Reading substitutions in a minibinder against a DarT domain

The binder covers a mixed surface on a DarT domain-containing protein from Actinomycetes: a helix rich in aromatic side chains, flanked by loops bearing many acidic and polar ones. The binder has 77 residues and meets this surface with two helices.

Target sequence: MFHVTSSSNRASILEHGLDWRRMGTAPGIAGSPAPEQEGCFLAPDEWTADWFVDMNNTGGPVDVWVVEGVDPADLVTSGEGYDYFPGVIPADRLRLVRADVPPVDDRAF

Starting binder: QDFTPEELIEKFKRLLPFYIREQIREQERLQRLAERARRAGDPEGEARYRREFIRNLRRFIIILRRLFRKFIEELNQ

In silico complex, binder last:
Amino acid sequence: MFHVTSSSNRASILEHGLDWRRMGTAPGIAGSPAPEQEGCFLAPDEWTADWFVDMNNTGGPVDVWVVEGVDPADLVTSGEGYDYFPGVIPADRLRLVRADVPPVDDRAF
Amino acid sequence: QDFTPEELIEKFKRLLPFYIREQIREQERLQRLAERARRAGDPEGEARYRREFIRNLRRFIIILRRLFRKFIEELNQ
């Protein structure tokens, strides 16, 4: 599974794991200043994660993390149709696979 | 990535409404900031938020075009 988040969260994730409570002041991927759900989005595949990378509205780069050892049965489907894990994912289950991916360039229009 | 057309339609049905809702929230936020600046007698702040609103809408359209291209590419495999 995959998680996409602002590169500004990298140090916190390496220290504390993936903890939605520590991410509430950074802009979300879709531009939300606070999470609507008490949990972290998990994309089921790389295609979906690439879309979350494209949706980056943070004003800065994003990181892509592989998330290991999460049972799909423990995920909660939000009313908006994406899945989240309602808890903290320890750092030892997280692997940074893409770092500092820039936002989509919108200057060419 | 090998998806059936049915799997792609289900991804589209789940992810597109989420993205549209997040865009609407951001548009509403920028509108509120522009109105707050107007009420505070800050026409430069108001103009800045209105320009950001238009830039954000353009960006949304660009990202939608990229998504539709990805969808078409998967269907053509």

All structures and binding changes here are computed, and none has been confirmed by measurement. Each mutant is built on the best design so far, the incumbent, and compared with it. Substitutions always refer to the binder.

The interaction made by the L67F mutant keeps the predicted strength of the starting design. In helix 2, leucine and phenylalanine both rest against target W51, so the larger ring seems only to repeat the same hydrophobic job. Leucine stays.

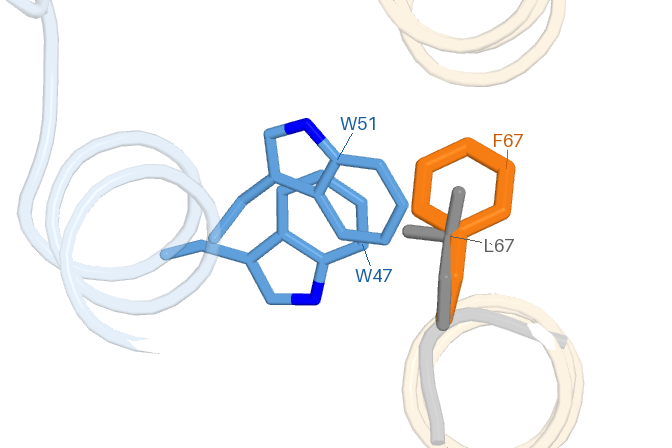
L67F beside target W47 and W51, with the old side chain gray, the new one orange and target residues blue. Here and below, any dashes link polar atoms that lie close in one sampled model; the text follows the consensus of the predictions, so the two can differ.

L15K shifts predicted binding very unfavorably and is dropped. L15, in helix 1, also lies against target W51. The lysine mutant cannot be placed reliably, but burying a charge on this nonpolar surface is a plausible cause.

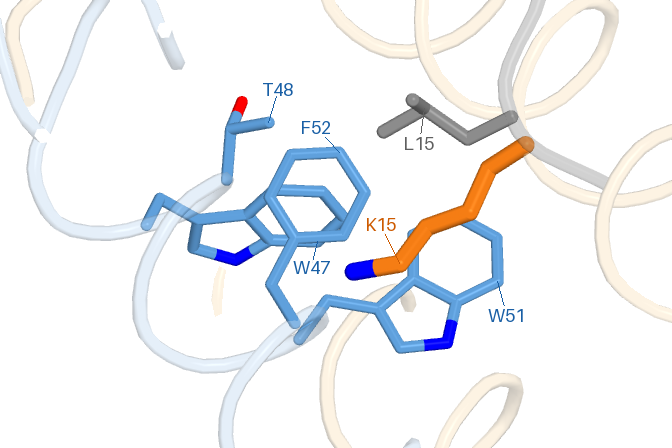
L15K laid onto the earlier design's pose, near target W47, T48, W51 and F52.

R59W is predicted to weaken binding and is set aside. In helix 2, R59 hydrogen-bonds to the backbone of target N56 and V104. The mutant's position is uncertain, though a rigid tryptophan probably cannot match arginine's reach and supply of hydrogen-bond donors.

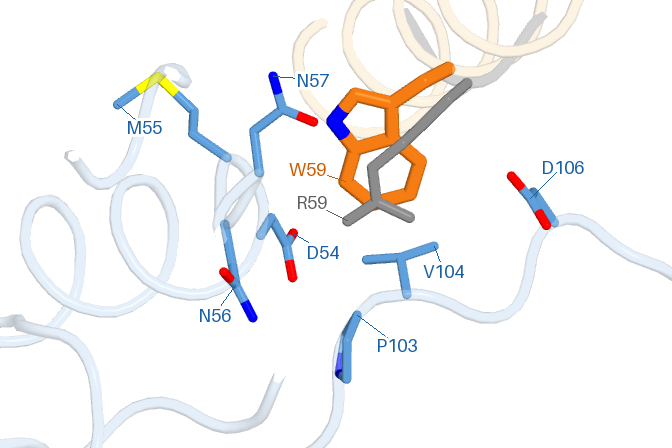
R59W laid onto the earlier design's pose, near target N56, V104 and D106.

Under L15E, predicted affinity goes down sharply, and leucine stays. Again no trustworthy arrangement emerges. With both charges faring badly, the likely need beside target W51 is for a nonpolar side chain.

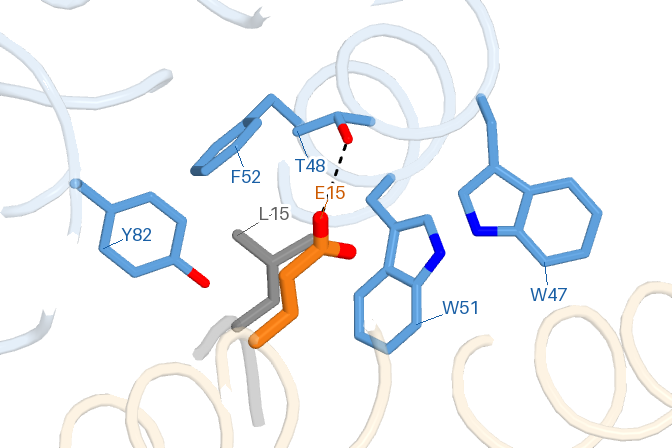
L15E near target W47, T48, W51, F52 and Y82.

F12Y presumably makes the binder superior to the incumbent, and is carried forward. F12, in helix 1, has no steady target contact, whereas tyrosine settles against target W51. Hydrogen bonds also appear from binder N56 and R59 to the backbone of target A30 and N57, respectively, so the benefit may extend beyond the ring.

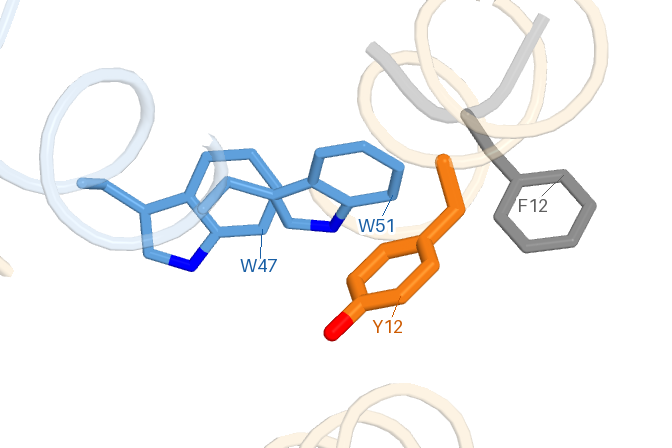
F12Y beside target W47 and W51.

With I63R, binding is expected to fall far below the incumbent's, and the mutant is discarded. In helix 2, I63 sits against target M55, N57 and V104. Arginine hydrogen-bonds to the backbone of target N56 but leaves V104, and binder Q23 and N56 lose hydrogen bonds. A long, charged side chain seems to disturb a site suited to compact packing.

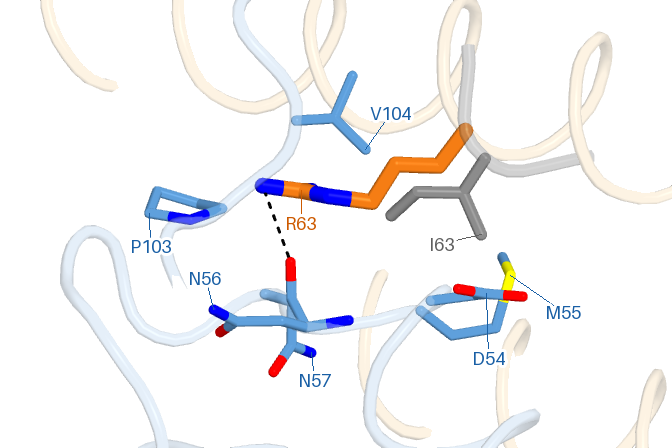
I63R among target M55, N56, N57 and V104.

The L16Y mutant matches the incumbent's predicted strength and is not kept. In helix 1, leucine only grazes target W51, while tyrosine lies against it. Binder Y12 gains a hydrogen bond to that tryptophan, but binder R21 stops packing against target E80, so the changes may cancel.

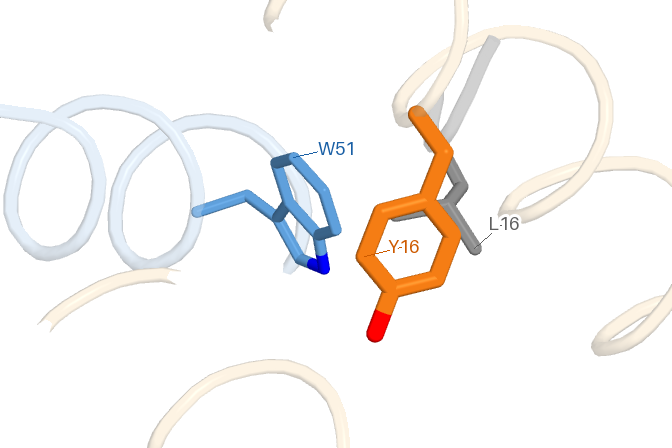
L16Y beside target W51.

Placed in the incumbent, E26Q shifts modelled binding favorably and is adopted. The helix 1 glutamate lies along target A30 and G31; glutamine instead meets target P27 and hydrogen-bonds to the backbone of target N57. Binder E22 also loses its close approach to the like-charged target E36. Shedding a negative charge near an acidic surface may help, though several other contacts change too.

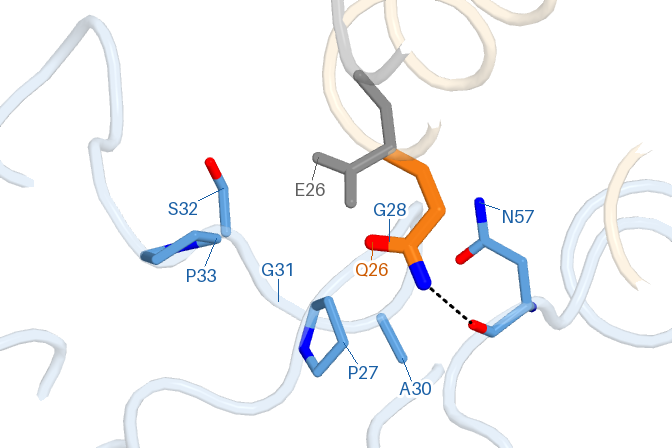
E26Q near target P27, A30, G31 and N57.

Computation predicts that E22L weakens binding, so glutamate stays. E22, in helix 1, now rests against target I29, whereas leucine meets target A30 and E36. The binder shifts, losing the contact of its L15 with target M55 and the salt bridge from its R55 to target D106. These losses may outweigh the new packing.

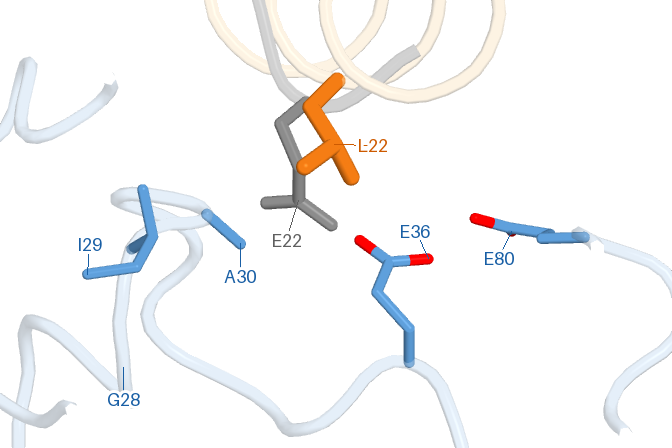
E22L near target I29, A30 and E36.

Under I63A, expected affinity drops steeply, and isoleucine is retained. Alanine scarcely reaches target D54 and M55 and loses V104, all of which isoleucine touches. A new salt bridge from binder K70 to target D54 does not rescue it. Together with I63R, this suggests the site needs nonpolar bulk.

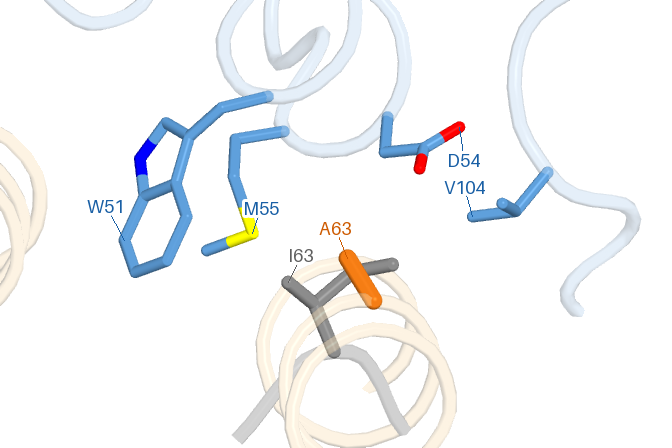
I63A near target W51, D54, M55 and V104.

K11F yields a binder predicted to be superior to the incumbent, and takes its place. In helix 1, lysine forms a salt bridge with target D45 and leans on target W47. Phenylalanine gives up the bridge and contacts both target W47 and W51, as the binder shifts and other contacts rearrange. Covering these rings is apparently worth more than an ion pair that must compete with water.

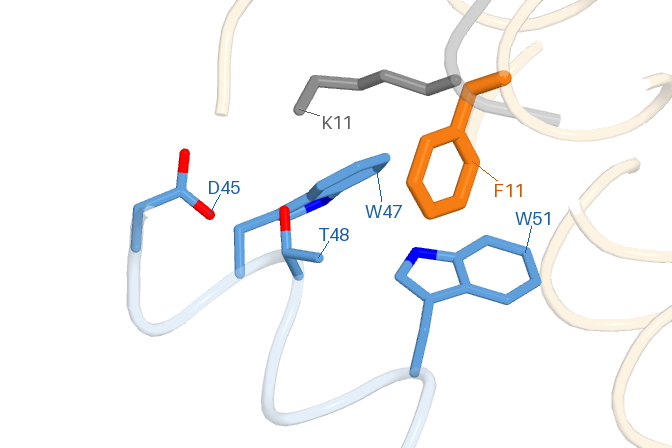
K11F near target D45, W47, T48 and W51.

With L67R, binding is expected to decrease greatly, so leucine remains. L67 now nestles against target W51, D54 and M55. The arginine mutant has no dependable placement, but since phenylalanine was tolerated earlier, charge is a likelier problem than size, even with an aspartate nearby.

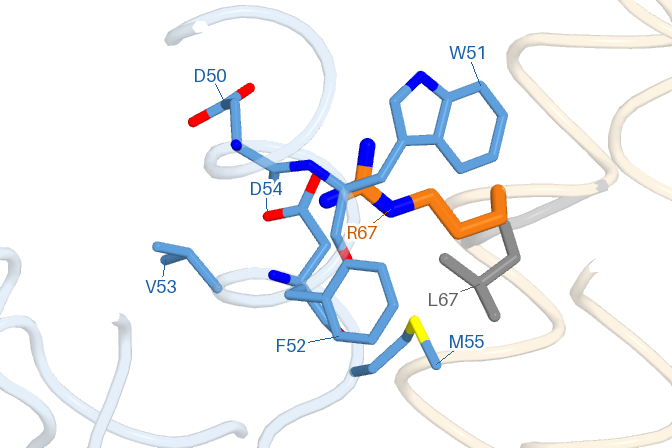
L67R laid onto the earlier design's pose, near target W51, D54 and M55.

The L8I mutant retains the incumbent's predicted strength and is not taken up. L8, in helix 1, lies against target W47, which isoleucine merely brushes, while binder F11 gains contact with target T48. A looser hydrophobic fit seems acceptable here.

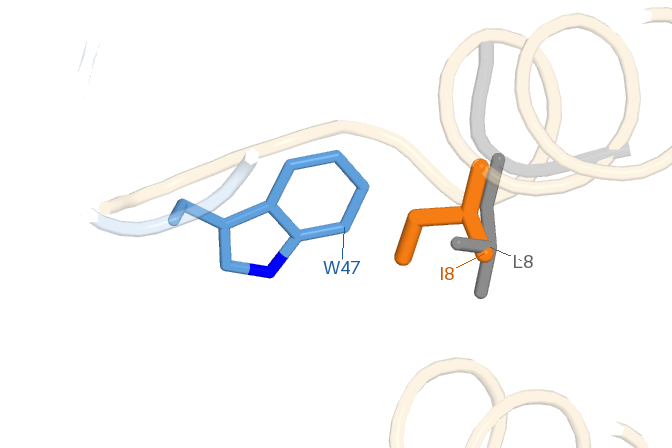
L8I beside target W47.

E74D moves predicted binding strongly in the unfavorable direction and is rejected. Near the end of helix 2, E74 both touches and hydrogen-bonds to target W47. Aspartate keeps the charge but is one methylene shorter; it loses the bond and only skims target W47 and W51. Binder Y19 also leaves target A30. Reach probably matters here.

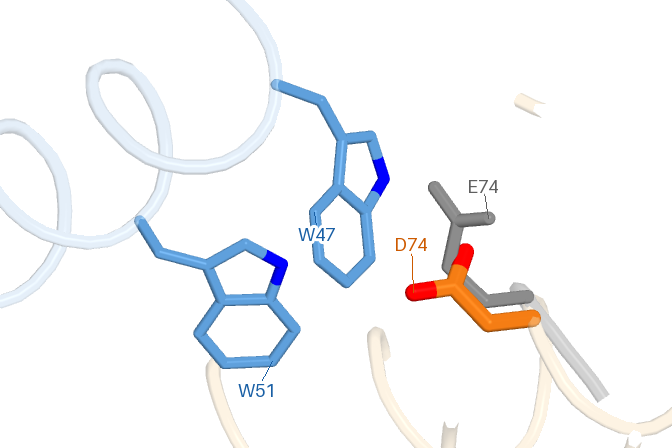
E74D beside target W47 and W51.

L8P is predicted to weaken binding severely and is dropped. Proline hardly meets target W47, but the same was true of isoleucine, so that alone is a poor explanation. Proline lacks a backbone NH and may distort helix 1. Consistent with this, binder L15 loses target W51 and its hydrogen bond to Y82, and binder F18 loses target F52.

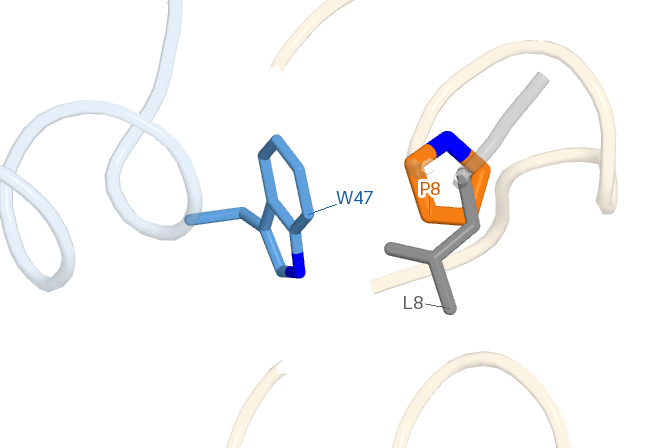
L8P beside target W47.

Under R58Y, predicted affinity holds steady, and arginine stays. In helix 2, arginine lies against target F109; tyrosine keeps that contact and adds target D106, while binder I54 also reaches F109. The contacts do not explain why these additions bring no gain.

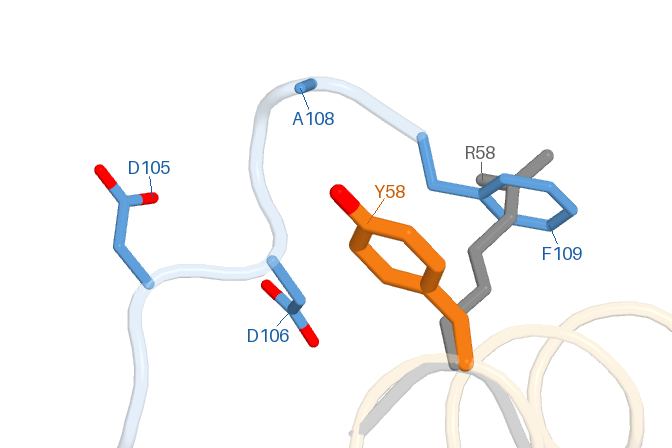
R58Y near target D105, D106, A108 and F109.

F3I presumably leaves the binder on par with the incumbent, and is not adopted. Either side chain reaches target W47 from the binder's N-terminal loop, suggesting that this contact does not require an aromatic ring.

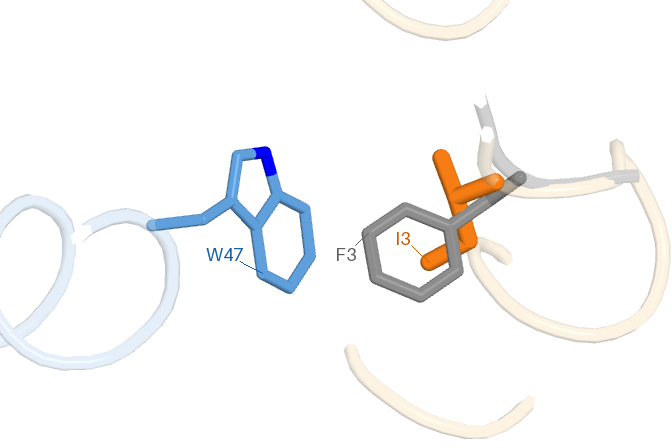
F3I beside target W47.

The best design overall is F12Y+E26Q+K11F. It is predicted to bind far better than the start, and its interface is modelled with confidence.

Final binder: QDFTPEELIEFYKRLLPFYIREQIRQQERLQRLAERARRAGDPEGEARYRREFIRNLRRFIIILRRLFRKFIEELNQ

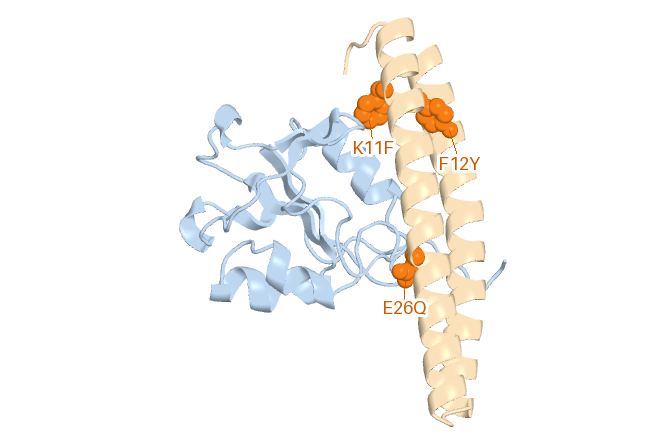
The final complex, with the target pale blue, the binder pale orange and side chains that differ from the start as orange spheres.

The predictions favor a binder that covers the target's W47, W51, F52 and M55 with largely nonpolar side chains. That means phenylalanine at binder position 11, tyrosine at 12, leucine at 15, and leucine or phenylalanine at 67. Isoleucine at 63 supplies the bulk to span target M55 and V104. Binder F18 and Y19 extend this patch, though neither is varied here.

Around that core, the predictions favor particular polar residues: a glutamate at 74 long enough to hydrogen-bond to target W47, neutral glutamine at 26 beside the loop containing target G31, glutamate over leucine at 22, and arginine at 59, which finally pairs with target D106. Positions 3, 16 and 58 tolerate the alternatives tried, as does 8 with isoleucine. The changes to avoid are charge at 15, arginine at 63 or 67, shortening 63 or 74, tryptophan at 59, and proline at 8 in helix 1.